The target is the CARD domain of rat Nucleolar protein 3.

Target sequence: MQERPSETIDRERKRLVETLQADSGLLLDALVARGVLTGPEYEALDALPDAERRVRRLLLLVQSKGEAACQELLRCAQQTVSMPDPAWDWQH

Starting nanobody, numbered sequentially along its chain: EVQLVESGGGLVQPGGSLRLSCAASGFSLSWYIMSWVRQAPGKGLEWIGRIDILGITNYNPSLKSLVTISRDNSKNTLYLQMNSLRAEDTATYYCARSLFAGPAAMDIWGQGTTVTVSS

Co-folded model of the target and the binder:
């Protein structure tokens, strides 16, 4: 079962939308830096009235760009939302 | 259905080595963070480490010298190599999937494979 990154985005859409809202600005910055978004695309997304709509539109835009862009989105999202590893604070 | 199945556990002598496998089905492990966690008898969970979609690994500092995590995306399989095993490494070993890092993020777990280190 070798799904493409765009298919992973489809499967995880609700979780991505819910989780990425708080960090959507940082995510947009990272995607521009990686060459996934153009400056005009960044500005159009940044102009949207709320973070939920911004993330939903971002996911659709990135999926339209192809699988390489989807892979970069998943990579950037994981780096942007990273939490401390359990090992240094985990009692088990 | 989404499933993780660990294998490769068994009895091993102190000082020995063992490679555990974790076969994923129903999803591609290529696009998730994959982790190994263990539980010694009567103890709580202990995080071993993870591998991200770029292949970058992070390990529990107390285990770093003893373990290596790898994956083979073409086989949809995660691996844990363990070396220089001690009786204290006796445990059930689990693989787990997460979309993001963090202790609460692991949403799919395998059933575990048991490793016993004994003479």
């Amino acid at each position: 079962m070798q799904e493409r990154p765009s298919e992973t985005i489809d499967r995880e859409r609700k979780r991505l939308v819910e989780t990425l809202q708080a960090d959507s600005g940082l995510l947009l910055d990272a995607l521009v830096a990686r060459g996934v978004l153009t400056g005009p695309e960044y500005e159009a997304l940044d102009a949207l009235p709320d973070a939920e709509r911004r993330v939903r539109r971002l996911l659709l835009l990135v999926q339209s760009k192809g699988e390489a862009a989807c892979q970069e989105l998943l990579r950037c999202a994981q780096q942007t939302v990273s939490m401390p590893d359990p090992a240094w604070d985990w009692q088990h | 259905e989404v499933q993780l199945v660990e294998s490769g556990g068994g009895l091993v002598q102190p000082g020995g080595s063992l490679r555990l496998s974790c076969a994923a089905s129903g999803f591609s492990l290529s696009w998730y963070i994959m982790s190994w966690v263990r539980q010694a008898p009567g103890k709580g969970l202990e995080w071993i480490g993870r591998i991200d979609i770029l292949g970058i690994t992070n390990y529990n500092p107390s285990l770093k010298s003893l373990v290596t995590i790898s994956r083979d995306n073409s086989k949809n399989t995660l691996y844990l190599q363990m070396n220089s095993l001690r009786a204290e490494d006796t445990a059930t070993y689990y693989c787990a999937r997460s979309l993001f890092a963090g202790p609460a993020a692991m949403d799919i777990w395998g059933q575990g494979t048991t490793v016993t280190v004994s003479s």

All structures and outcomes described here are computed predictions, and none has been measured in an experiment.

What does Ala105→Ser do in the binder's CDR3 loop?

Result: Predicted affinity is probably lower, so the starting design remains the current lead. Ala105 has no consistent partner on the target, and the serine mutant cannot be placed reliably, which leaves the likely loss unexplained.

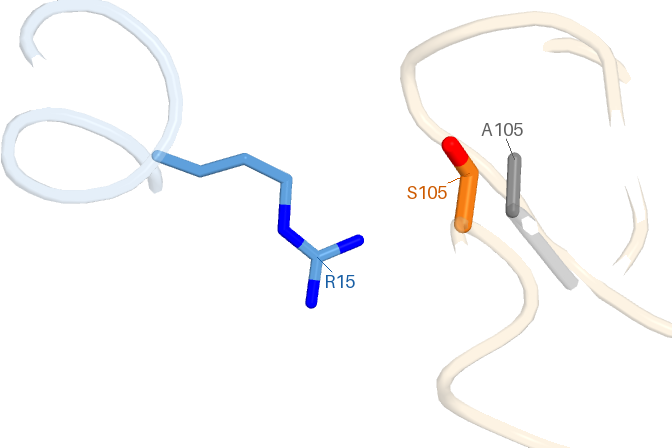
Ala105→Ser near target Arg15, with the old side chain in gray, the new one in orange and target residues in blue. Here and below, any dashes link polar atoms that lie close in one sampled model; some don't hold up in repeat predictions, and the text doesn't count them.

How does the binder respond to Ser28→Thr/Ile33→Leu, both in CDR1?

Result: The modelled interaction is about as strong as before, and neither replacement is kept. Thr28 still rests against target Gln2 and adds a hydrogen bond to the backbone of target Glu3, but binder Trp31 loses its own bond to that backbone. Leu33 only grazes target Gln78, where isoleucine sits snugly. These and other contact changes may cancel out.

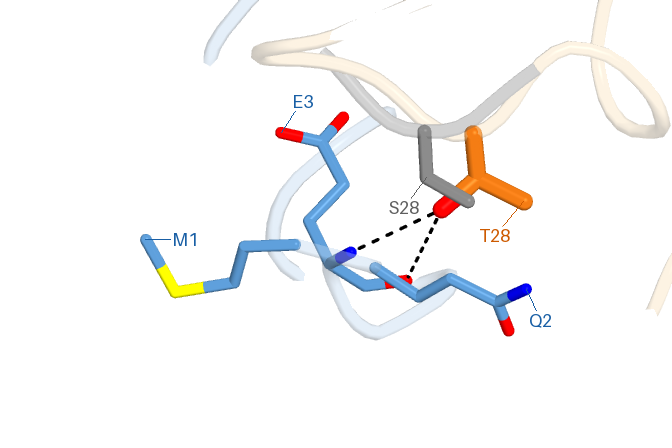
Ser28→Thr beside target Met1, Gln2 and Glu3.

What follows from Trp31→Phe/Gly102→Asn, in CDR1 and CDR3?

Result: This mutant is predicted to bind more weakly and is dropped. In the current lead, Trp31 lies against target Pro5, Thr8, Gln71 and Leu74 and hydrogen-bonds to the Glu3 backbone, while Gly102 just brushes target Met83. Phenylalanine is smaller than tryptophan and lacks its ring NH, so it may fill the site poorly. However, the mutant has no dependable placement, and either replacement could be responsible.

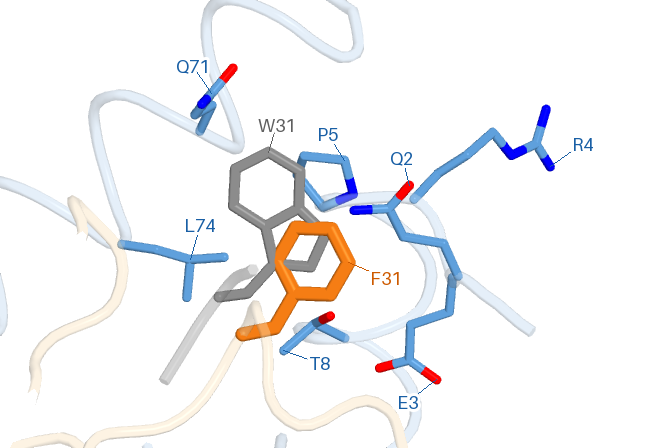
Trp31→Phe among target residues including Glu3, Pro5, Thr8, Gln71 and Leu74.

What happens when Phe100→Tyr adds a hydroxyl in CDR3?

Result: The modelled interaction gets weaker, and Phe100 stays. Its ring occupies a largely nonpolar pocket formed by target Thr19, Leu20, Ala77 and Val81. The mutant's position on the target is uncertain, but a hydroxyl would plausibly crowd this pocket or be buried without a hydrogen-bond partner.

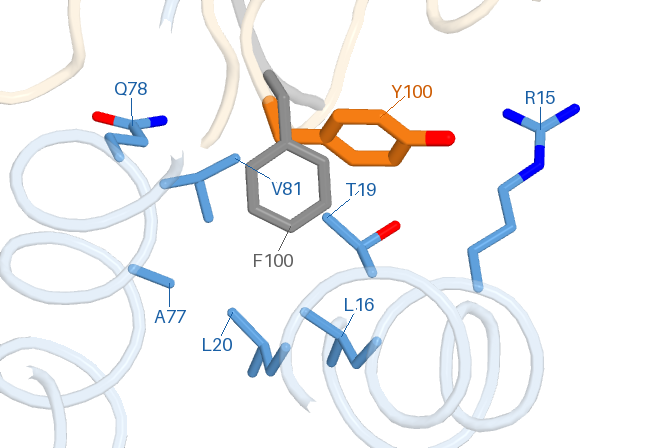
Phe100→Tyr with target residues including Thr19, Leu20, Ala77 and Val81.

How does Ala105→His, which puts a polar ring in CDR3, fare?

Result: Predicted affinity is much higher, and this mutant becomes the current lead. Unlike alanine, His105 reaches target Thr19, though only lightly. Elsewhere, binder Trp31 gains a backbone hydrogen bond to target Gln78, binder Met106 and Trp109 settle against target Trp90, and binder Ile33 loses its contact with Gln78. The histidine's own contact seems too slight to explain the gain, so it may act by adjusting how the loop sits.

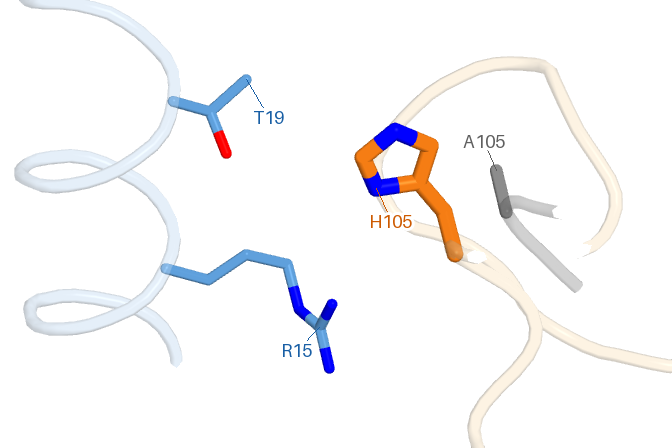
Ala105→His near target Arg15 and Thr19.

What is the effect of Ala101→Pro in the same loop?

Result: Predicted binding is essentially unchanged, so the current lead keeps Ala101. Proline presses against target Met83, which alanine hardly reaches. The binder's framework also trades contacts along the target's tail, gaining at Trp88 and Gln91 and losing at Ala87 and Trp90, apparently with no net benefit.

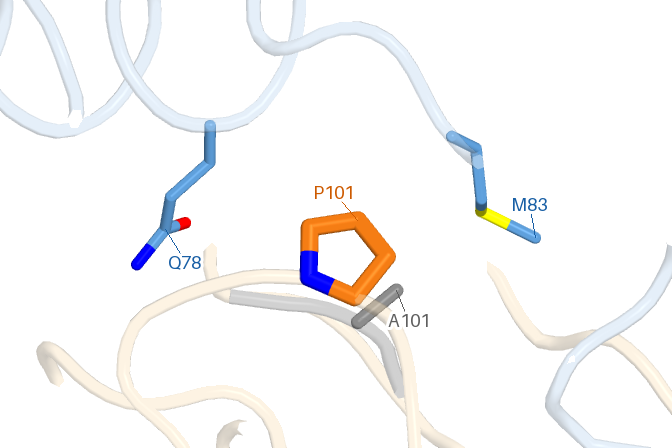
Ala101→Pro beside target Gln78 and Met83.

What if Phe100→Ser puts a small polar side chain in CDR3?

Result: The mutant is predicted to bind far more weakly and is discarded. Phe100 in the current lead nestles among target Thr19, Leu20, Ala77, Gln78 and Val81, whereas no trustworthy complex emerges with serine. Taken with the tyrosine result, this suggests that the pocket needs both bulk and a nonpolar surface.

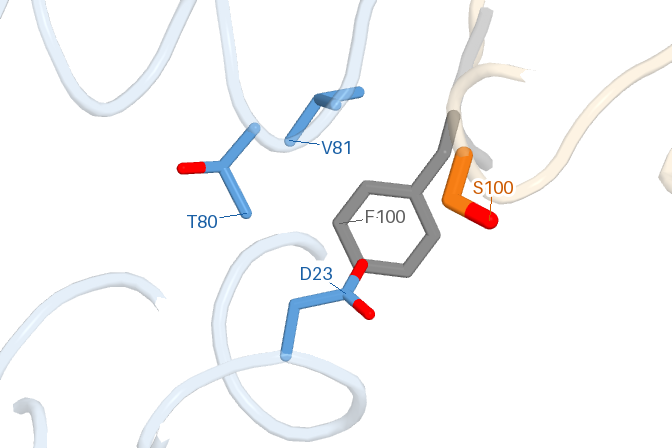
Phe100→Ser with target Asp23, Thr80 and Val81, the old binder overlaid on the new pose.

How do Asp52→Val/Gly102→Ile, in CDR2 and CDR3, act together?

Result: The modelled interaction gets much weaker, and neither is carried forward. In the current lead, Asp52 only skims target Gln79 and Gly102 has no steady partner, so lost contacts explain little. The mutant cannot be positioned with confidence. Either branched side chain might distort its loop, but their effects cannot be separated here.

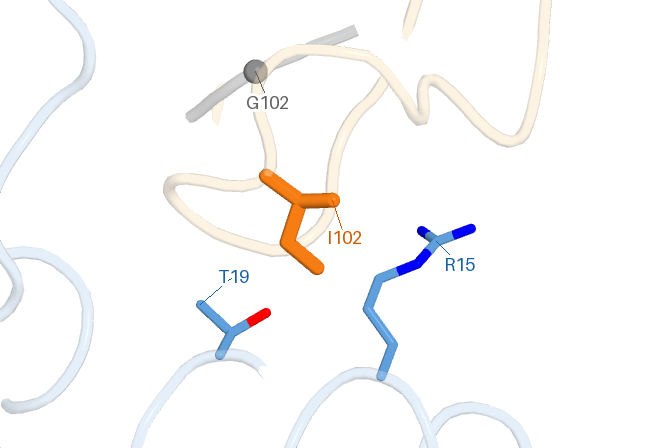
Gly102→Ile with target Arg15 and Thr19, the old binder superimposed on the new pose.

What comes of Phe27→Ile in CDR1?

Result: This mutant is predicted to bind more tightly, and Ile27 joins His105 in the current lead. Phe27 makes only glancing contact with target Glu3 and Arg11, and isoleucine makes none that persists. The contacts do not explain the gain; perhaps the smaller side chain lets CDR1 settle more comfortably.

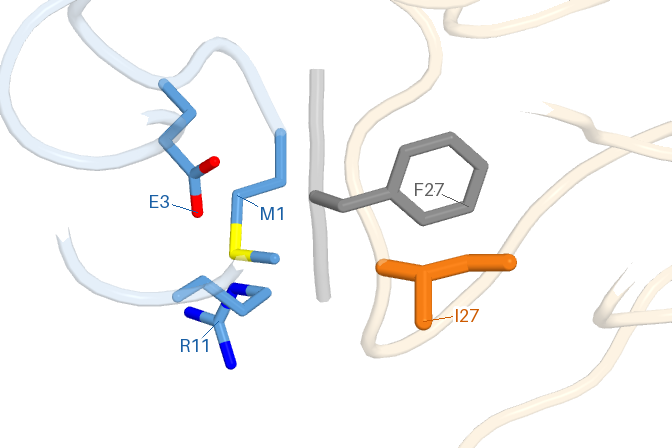
Phe27→Ile near target Met1, Glu3 and Arg11.

What does Ile53→Trp do in CDR2?

Result: Predicted affinity is lower, so Ile53 stays. Isoleucine fits against Leu74, Arg75 and Gln78 on a target helix. Tryptophan keeps the contacts with Leu74 and Arg75, reaches target Gln71 and hydrogen-bonds to Gln78. The wider reach does not account for the loss, though accommodating so large a ring may carry a cost.

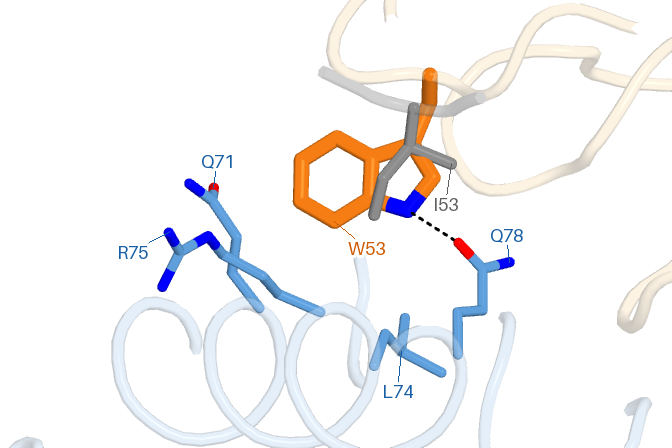
Ile53→Trp against target Gln71, Leu74, Arg75 and Gln78.

What happens when Pro103→Arg brings a positive charge into CDR3?

Result: The modelled interaction holds about level, and the replacement is not kept. Arginine leans on target Trp90, as proline does. Binder Trp47 gains a hydrogen bond to target Asp89, while binder Ile53 loses contact with target Gln78. Position 103 appears to tolerate quite different side chains.

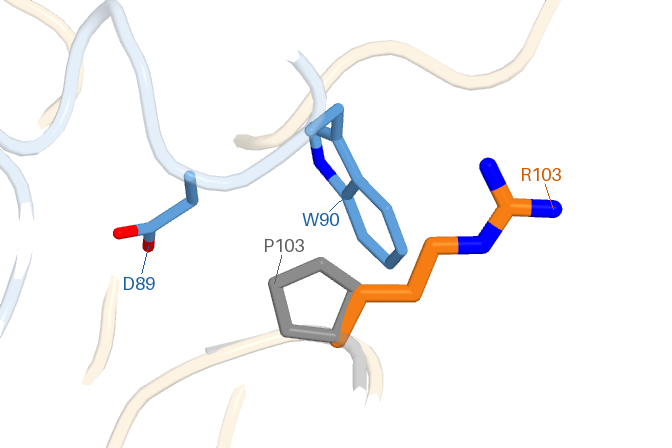
Pro103→Arg beside target Asp89 and Trp90.

How does the CDR3 pair Phe100→Tyr/Asp107→Trp fare?

Result: Predicted affinity is far lower, and the current lead stands. Binder Asp107 forms a salt bridge with target Arg15, although it also lies near the like-charged target Glu12. Tryptophan cannot make that bridge, which may compound the harm already seen with Tyr100. The mutant has no reliable placement, and the effect of Trp107 alone is untested.

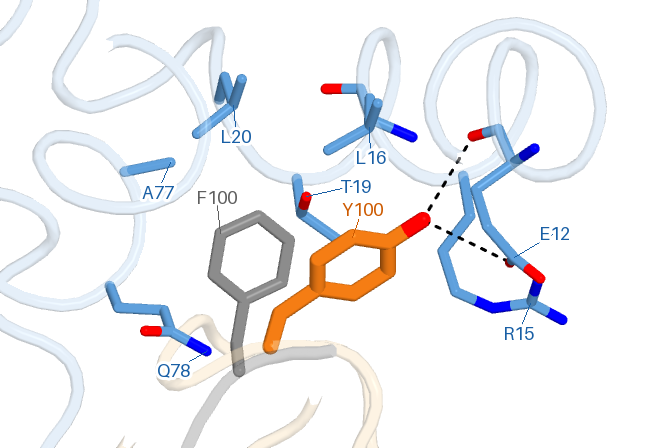
Phe100→Tyr with target residues including Glu12, Arg15, Thr19, Leu20 and Ala77.

What follows from Ser30→Thr/Pro103→Tyr, in CDR1 and CDR3?

Result: The modelled interaction gets slightly stronger, and both replacements enter the current lead. Thr30 brushes target Gln2 and Glu3, as serine does, and now Met1 as well. Tyr103 lies against target Gln91, whereas proline meets Trp90. Either the added methyl group or the broad aromatic ring could supply the small gain.

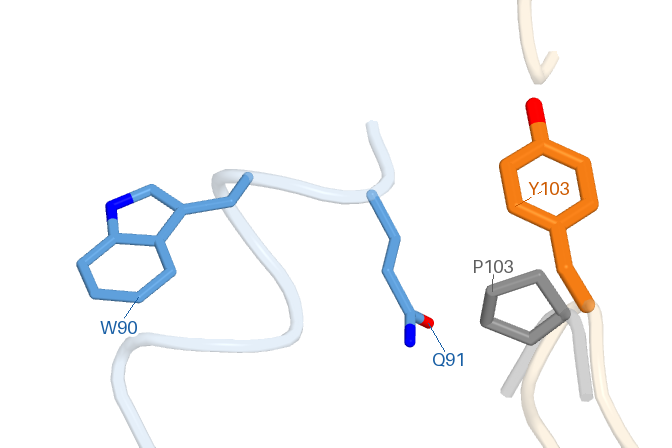
Pro103→Tyr beside target Trp90 and Gln91.

What is the effect of His105→Trp in CDR3?

Result: The mutant is predicted to bind more weakly, so His105 is retained. Where histidine just reaches target Thr19, tryptophan presses on both Thr19 and Val81, and the binder shifts. New contacts form with target Arg4 and Trp90, but binder Ser28 loses its hydrogen bond to the target Met1 backbone, and binder Asp107 no longer lies flush against target Arg15. The larger ring may push the binder out of a more favorable position.

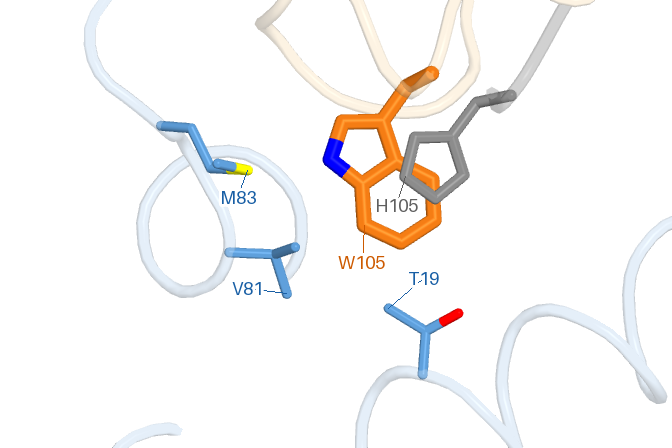
His105→Trp with target Thr19, Val81 and Met83.

What does Gly102→Ile do on its own in CDR3?

Result: The modelled interaction becomes far weaker, and glycine stays. Gly102 only grazes target Trp88 and Gln91, yet the isoleucine mutant finds no convincing placement. Every mutant that replaces this glycine fares worse, suggesting that the loop needs its backbone flexibility or has no room for a side chain there.

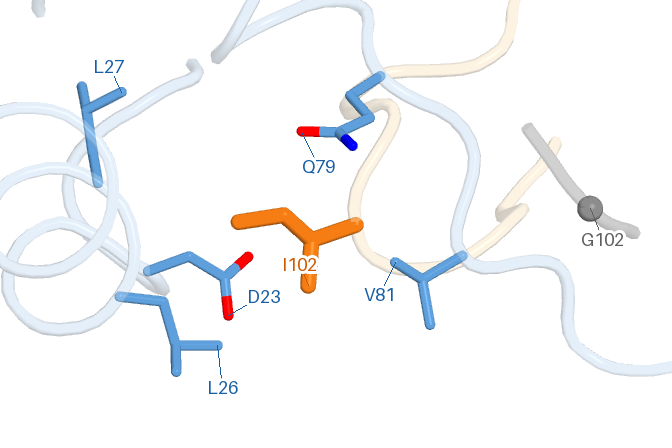
Gly102→Ile with target Asp23, Leu26, Leu27, Gln79 and Val81, the old binder overlaid on the new pose.

The best design overall carries Phe27→Ile/Ser30→Thr/Pro103→Tyr/Ala105→His and is predicted to bind far more tightly than the starting nanobody.

Final sequence: EVQLVESGGGLVQPGGSLRLSCAASGISLTWYIMSWVRQAPGKGLEWIGRIDILGITNYNPSLKSLVTISRDNSKNTLYLQMNSLRAEDTATYYCARSLFAGYAHMDIWGQGTTVTVSS

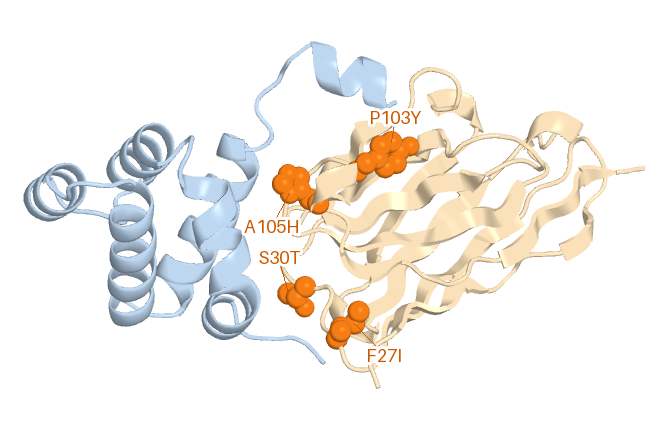
The whole final complex, with the target in pale blue, the binder in pale orange and the side chains that differ from the start as orange spheres.

For this target, the predictions favor a binder with a large nonpolar ring at position 100, seated among target Thr19, Leu20, Ala77, Gln78 and Val81, and Leu99 beside it against target Glu12, Arg15 and Leu16. In CDR1, Trp31 spans the target's N-terminal region and the helix bearing Gln71 and Leu74. In CDR2, the aliphatic Ile53 and Leu54 cover target Arg75. Polar contacts complete the modelled interface: binder Tyr32 and Arg97 engage target Glu12, and binder Asp107 pairs with target Arg15.

Around this core, the predictions favor histidine at binder position 105 and isoleucine at 27, although neither makes much direct contact, with a slight further benefit from Thr30 and Tyr103 together. They also favor keeping glycine at 102, and they argue against serine or tyrosine at 100 and against tryptophan at 53 or 105, even where it adds contacts. Replacing Trp31 or Asp107 looks risky too, though each is changed only alongside another replacement.